# Shaping a nanobody against a GIY-YIG domain protein

The target is a bacterial GIY-YIG domain-containing protein, and the sequence used may represent just one domain of it.

Target sequence: MVIGTHKVTLPPSMLQRGFWLYAWRVIAPDVQELVYVGRTGDNSSPNASPAYIRMGQHLGSAETQNALRKHLVNRGIPPETCQSFDLVAHGPIYPEVEKPENFSHEDQLLRKQLMEKHIPLRDIVGAMEKQLAEDLGKAGYTLLNTVKWRHKVDPELWKPIRAAFAEHFPRLKEVVDVR

Its binding site centers on a loop running from Gly91 to Val97, just after His90 on a strand. One neighboring helix carries Lys117, Pro120, Leu121 and Ile124, while Asp154 leads into a helical stretch carrying Glu156, Leu157, Pro160 and Ile161.

Starting nanobody: QVQLVESGGGPVEAGGSLRLSCAASGRSAYLYNMAWFRQAPGKEREFLSVLYGPSTTQSIADSVKGRFTMSRDPAKITVYLQMNGLKPEDTAVYYCAAAVPGLLLTSYKPSDVNDWGQGTQVTVSS

Residues are numbered sequentially along each chain, not by an antibody scheme. All structures and binding effects here are computed, and experiments would be needed to confirm them. Each variant is compared with the parent sequence, meaning the best design so far.

## CDR2 and CDR3 around target Tyr94 and Pro95

The first variant changes binder Arg27 to Asn, Pro54 to Ile and Thr57 to Val. Arg27 grazes target Pro155 and Arg179, Pro54 rests on target Tyr94, Leu121 and Ile124, and Thr57 meets target Pro95. The combination is predicted to impair binding severely and is dropped. No reliable pose emerges, and the loss cannot be assigned to one swap.

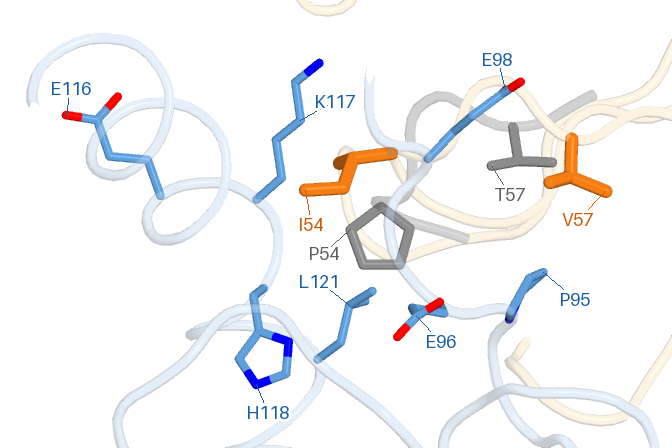
Pro54 to Ile and Thr57 to Val near target Pro95, Lys117 and Leu121, with old side chains gray, new ones orange and target residues blue. In every panel, a dashed line is a polar contact in that particular model; the text counts only contacts that most of the models share.

A single swap, binder Pro54 to Val, alters the contact with target Tyr94, Leu121 and Ile124. Affinity is expected to fall sharply, so proline stays. The nanobody cannot be placed with confidence. Valine is also small and nonpolar, which suggests that proline's ring shape or its restraint on the backbone matters.

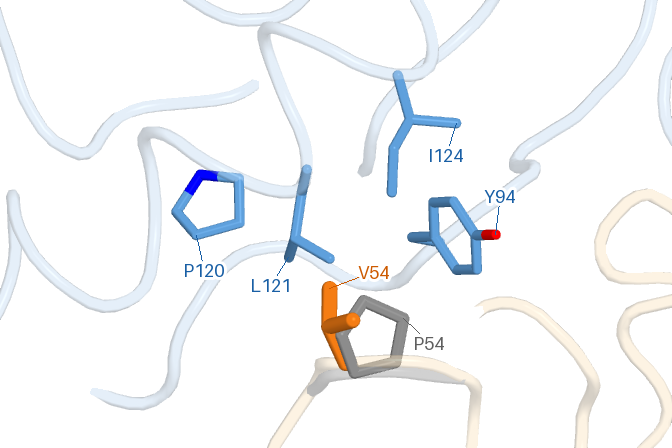
Pro54 to Val, laid onto the parent's pose, beside target Tyr94, Pro120, Leu121 and Ile124.

In CDR3, binder Leu104 to Val shortens a side chain lying across target Pro92, Tyr94 and Pro95. This is predicted to destabilize the complex and is not kept. The pose becomes uncertain, leaving no contacts to explain why valine fares poorly in this parent.

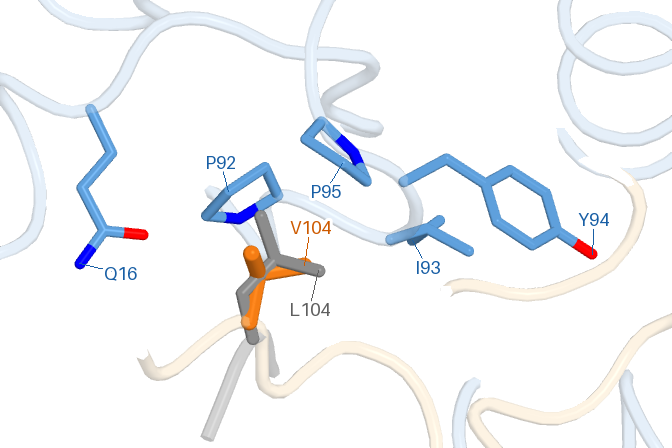
Leu104 to Val beside target Pro92, Ile93, Tyr94 and Pro95.

Binder Pro54 to Glu replaces the ring that touches target Tyr94, Leu121 and Ile124 with an acid. The swap is expected to reduce affinity greatly and is discarded. With no dependable pose, a plausible reading is that glutamate removes the backbone restraint while bringing charge to a nonpolar surface.

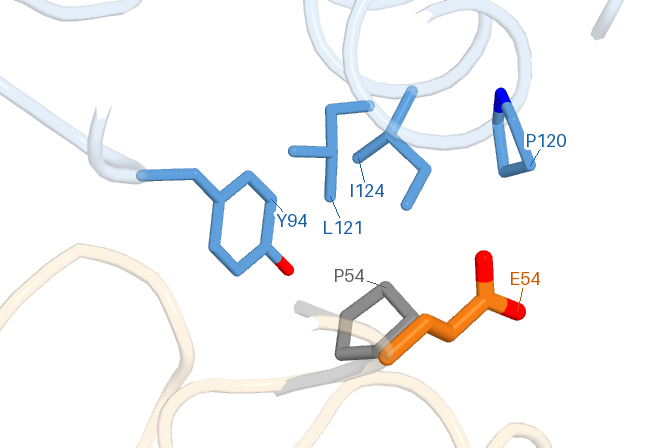
Pro54 to Glu, laid onto the parent's pose, with target Tyr94, Leu121 and Ile124.

## CDR2 and CDR3 along the length of the target loop

The next variant combines binder Tyr52 to Met, Gly102 to Glu and Leu103 to Met. Tyr52 lies against target Pro95, Gly102 makes a backbone hydrogen bond to target His90, and Leu103 skims target Gly91 and Pro92. Binding is predicted to be badly impaired, and the parent stands. No clear pose forms. Glutamate may suit the nearby target Pro160 and Ile161 poorly, though its effect is not isolated.

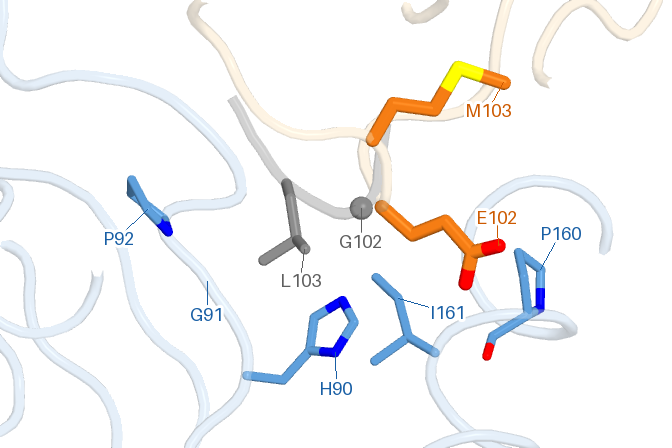
Gly102 to Glu and Leu103 to Met near target His90, Pro92, Pro160 and Ile161.

Binder Asn33 to Val, Ser55 to Met and Thr57 to Asn come together. Asn33 brushes target Tyr94, Ser55 contacts target Pro95 and Leu121, and Thr57 also touches that proline. They are predicted to destabilize the complex strongly, and none is retained. The docking is unresolved, so crowding by the longer methionine is only one possible cause.

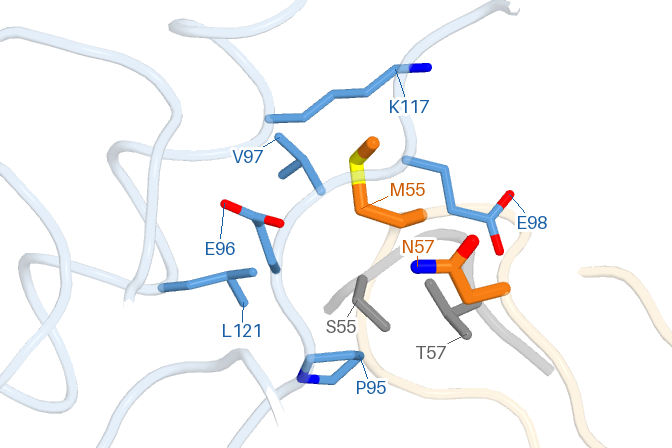
Thr57 to Asn and Ser55 to Met, laid onto the parent's pose, near target Pro95, Lys117 and Leu121.

Another variant changes binder Tyr52 to Glu, Gly102 to Phe and Leu104 to Met. These positions respectively contact target Pro95, hydrogen-bond to target His90 and cover target Pro92, Tyr94 and Pro95. A large drop in affinity is expected, so the parent remains. No trustworthy pose results. Trading an aromatic ring for a charge against proline could be costly, but the swaps cannot be judged separately.

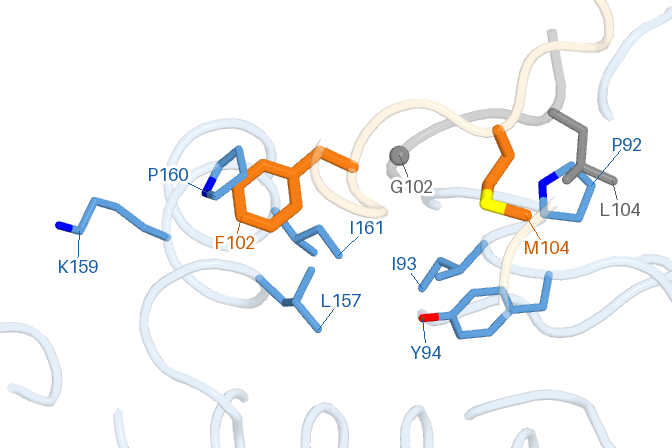
Leu104 to Met and Gly102 to Phe, laid onto the parent's pose, near target Pro92, Tyr94, Pro160 and Ile161.

Binder Gly53 to Leu adds a side chain where the parent only just reaches target Tyr94. This is predicted to impair binding heavily, and glycine is retained. The model finds no convincing placement. The turn may lack room for leucine, or need a backbone shape that glycine adopts more easily.

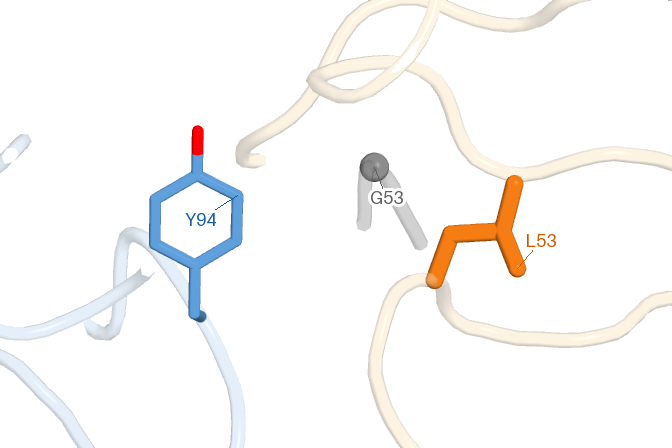
Gly53 to Leu beside target Tyr94.

Binder Thr57 to Ile, Leu103 to Tyr and Leu104 to Phe are tried together. Thr57 meets target Pro95, Leu103 grazes target Gly91 and Pro92, and Leu104 covers target Pro92, Tyr94 and Pro95. The variant is predicted to improve binding greatly and becomes the parent sequence.

The pose shifts. Ile57 now rests against target Val97 and Lys117, while neither new aromatic residue keeps a steady contact. Binder Pro54 trades target Tyr94 and Leu121 for Pro120. Binder Ser55 gains a hydrogen bond to the backbone of target Lys117, and binder Gly102 pairs backbone to backbone with target Ile93. Isoleucine plausibly suits valine and the nonpolar stem of lysine, but the gain belongs to the swaps as a group.

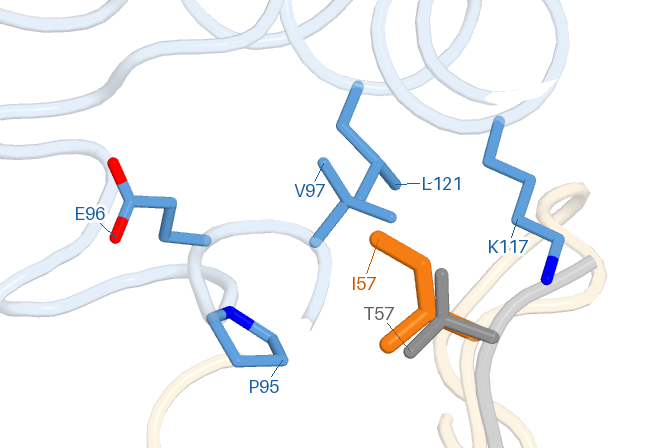
Thr57 to Ile, with the old binder laid onto the new pose, near target Pro95, Val97 and Lys117.

## The region around target Lys117 and Ile124

From this parent come binder Thr56 to Arg, Ile57 to Val and Leu105 to Tyr. Thr56 lightly touches target Lys117, Ile57 contacts target Val97 and Lys117, and Leu105 now covers target Pro92, Tyr94 and Pro95. Affinity is expected to drop steeply, and the swaps are set aside. The pose is no longer well defined. Arginine might repel the lysine, although either accompanying swap could also disturb packing.

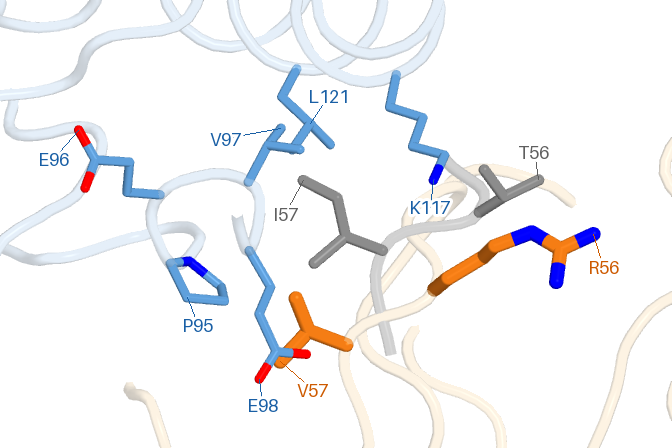
Ile57 to Val and Thr56 to Arg near target Pro95, Val97 and Lys117.

Binder Thr56 to Ile alone changes the residue at the edge of target Lys117. It is predicted to destabilize the complex substantially, so threonine stays. Isoleucine actually packs against the lysine, so the contacts do not explain the loss. A small polar residue may simply suit this part of the loop better.

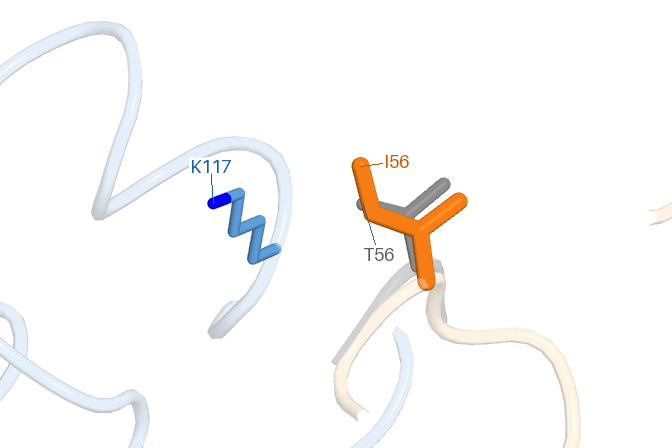
Thr56 to Ile beside target Lys117.

The next swaps are binder Leu31 to Phe, Pro54 to Asp and Ser55 to Asp. Leu31 hydrogen-bonds through its backbone to target Tyr94 and nestles among target Ile124, Asp154 and Leu157. Pro54 contacts target Pro120 and Ile124, while Ser55 bonds to target Lys117 and touches Leu121. This set is predicted to impair binding severely and is abandoned. No credible pose remains. Acids against a largely nonpolar helix face and extra bulk at position 31 are both possible causes.

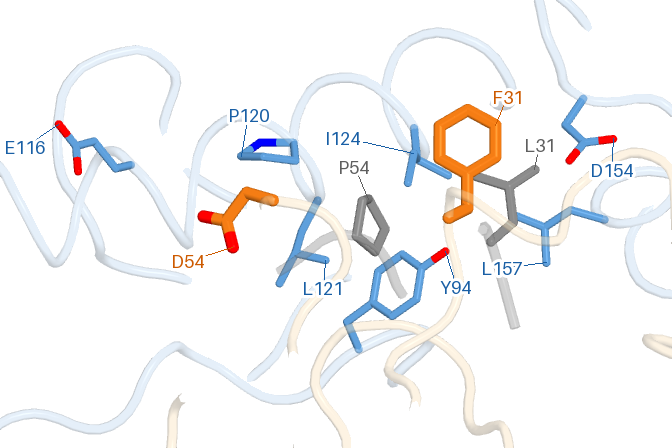
Leu31 to Phe and Pro54 to Asp among target Tyr94, Pro120, Ile124 and Leu157.

## CDR1 and CDR3 beside the target's Asp154 to Ile161 stretch

Binder Leu31 to Val trims the side chain among target Ile124, Asp154 and Leu157, at the position that hydrogen-bonds to target Tyr94. The swap is expected to enhance affinity and joins the parent sequence. Valine keeps all these contacts, while binder Tyr30 gains target Ile124 and binder Pro101 gains target Ile93. The shorter side chain probably lets its neighbors settle closer.

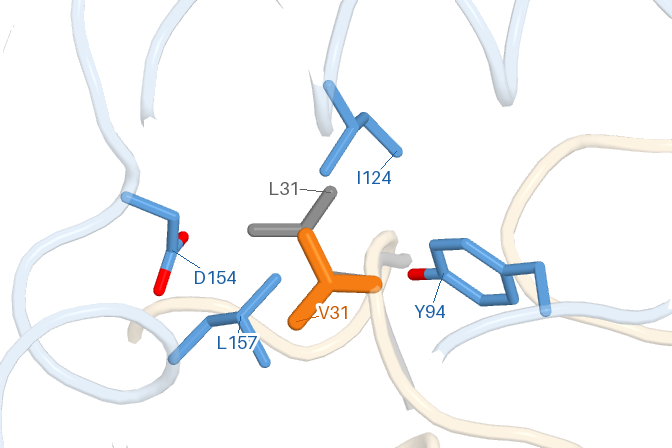
Leu31 to Val with target Tyr94, Ile124, Asp154 and Leu157.

Binder Val31 to Ser is combined with Tyr52 to Met and Thr106 to Val. Val31 occupies the pocket just described, Tyr52 contacts target Pro95, and Thr106 brushes target Gln16. Reduced affinity is expected, and the parent is kept. Ser31 retains the backbone bond and adds a hydrogen bond to target Asp154, but gives up packing on target Ile124 and Leu157. Met52 still meets the proline, Val106 has no lasting contact, and binder Ser28 stops packing on target Glu156. The new bond may not repay the lost nonpolar contact.

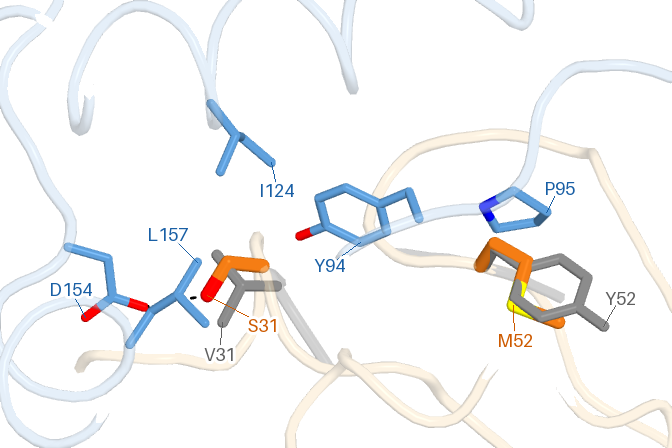
Val31 to Ser and Tyr52 to Met near target Tyr94, Pro95, Ile124 and Asp154.

Within CDR3, a variant changes binder Gly102 to Phe, Phe104 to Val and Asn114 to Thr. Gly102 pairs with the backbone of target Ile93, and the other two have no persistent contact. Together they are predicted to stabilize the complex, and all are carried forward.

Phe102 makes a backbone hydrogen bond to target His90 and packs on target His90, Pro160 and Ile161. Val104 pairs with the backbone of target Pro92 and covers target Pro92, Tyr94 and Pro95, as binder Leu105 releases both prolines. Thr114 makes no steady contact. Binder Ile57 gains target Pro95, and binder Pro101 loses target Ile93. CDR3 appears to reseat with nonpolar side chains on both patches. Phe102 and Val104 each appeared in an unfavorable variant earlier, so their value probably depends on the surrounding sequence.

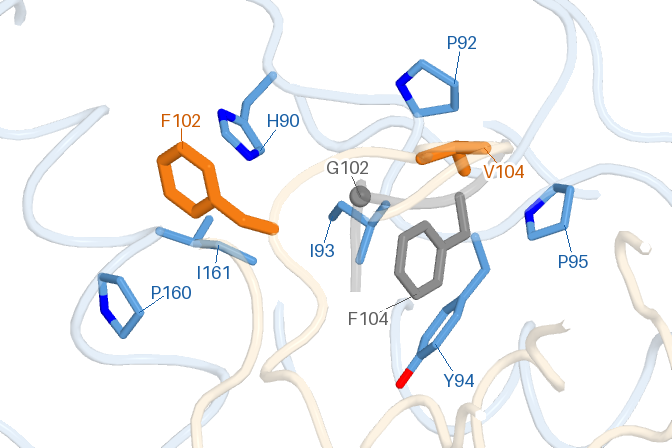
Gly102 to Phe and Phe104 to Val near target His90, Pro92, Tyr94, Pro160 and Ile161.

Binder Arg27 to Met, Ile57 to Val and Val100 to Ile follow. Arg27 now lies on target Pro155 and hydrogen-bonds to the backbone of target Arg179. Ile57 spans target Pro95, Val97 and Lys117, and Val100 touches target Leu157. The variant is predicted to impair binding and is not adopted. Met27 merely grazes target Asp154, Val57 loses target Pro95, and Ile100 keeps the same partner. Binder Ser28 also loses a hydrogen bond to target Glu156, so several small losses may add up.

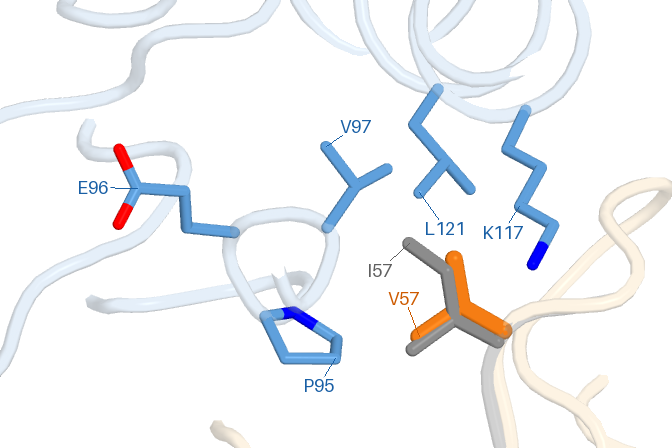
Ile57 to Val near target Pro95, Val97 and Lys117.

Binder Tyr32 to Leu replaces a residue that hydrogen-bonds to target Glu156. This is expected to reduce affinity sharply, and tyrosine stays. Leucine packs on target Leu157, and binder Tyr103 gains a backbone bond with target Pro92. However, the tyrosine's bond disappears, as do those from binder Ser28 to target Glu156 and binder Phe102 to target His90. Binder Ile57 also slips off target Pro95. Tyr32 seems to anchor the wider interface.

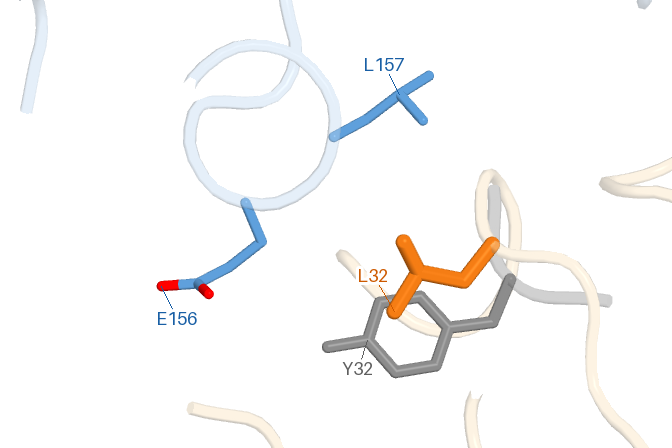
Tyr32 to Leu beside target Glu156 and Leu157.

Binder Tyr32 to Met is joined by Ser55 to Gly and Val100 to Trp. Tyr32 bonds to target Glu156, Ser55 bonds to target Lys117 and touches Leu121, and Val100 contacts target Leu157. The changes are predicted to destabilize the complex and are left out. Met32 has no steady partner, and Gly55 only skims target Leu121. Trp100 packs on target Glu156 and Leu157, and binder Phe102 also reaches that leucine, but binder Gln1 and Ser28 lose their bonds to the glutamate. Added packing apparently fails to replace the polar network.

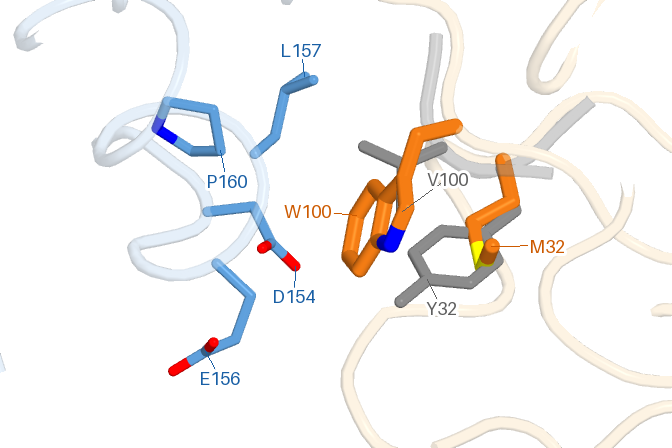
Val100 to Trp and Tyr32 to Met near target Asp154, Glu156, Leu157 and Pro160.

## What this target wants from a binder

The best design carries Leu31 to Val, Thr57 to Ile, Gly102 to Phe, Leu103 to Tyr, Leu104 to Val and Asn114 to Thr. Its interface is modelled with confidence, and it is predicted to bind far better than the starting nanobody.

Final sequence: QVQLVESGGGPVEAGGSLRLSCAASGRSAYVYNMAWFRQAPGKEREFLSVLYGPSTIQSIADSVKGRFTMSRDPAKITVYLQMNGLKPEDTAVYYCAAAVPFYVLTSYKPSDVTDWGQGTQVTVSS

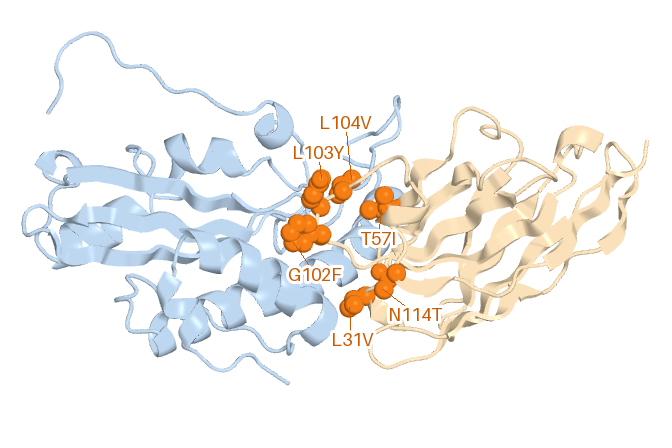
The final complex, with the target pale blue, the binder pale orange and side chains that differ from the start as orange spheres.

The predictions favor well-fitted nonpolar side chains at the main packing sites. Binder Val31 suits the pocket at target Ile124 and Leu157, and is the only retained swap tested alone against its parent. Binder Ile57 spans target Pro95, Val97 and Lys117. In the final CDR3, Phe102 covers target His90, Pro160 and Ile161, while Val104 lies on target Pro92, Tyr94 and Pro95.

They also favor hydrogen-bonding partners for the target's acids, especially binder Tyr32 and Ser28 at Glu156. Backbone bonds from binder positions 31, 102 and 104 hold the target loop and adjoining strand. In CDR2, the preferred pattern is Gly53, Pro54 and the small polar Ser55 and Thr56.

The predictions argue against replacing binder Pro54, enlarging Gly53 or Thr56, and placing charge against the target's nonpolar patches. They likewise disfavor giving up the hydrogen bonds to target Glu156 in exchange for extra packing.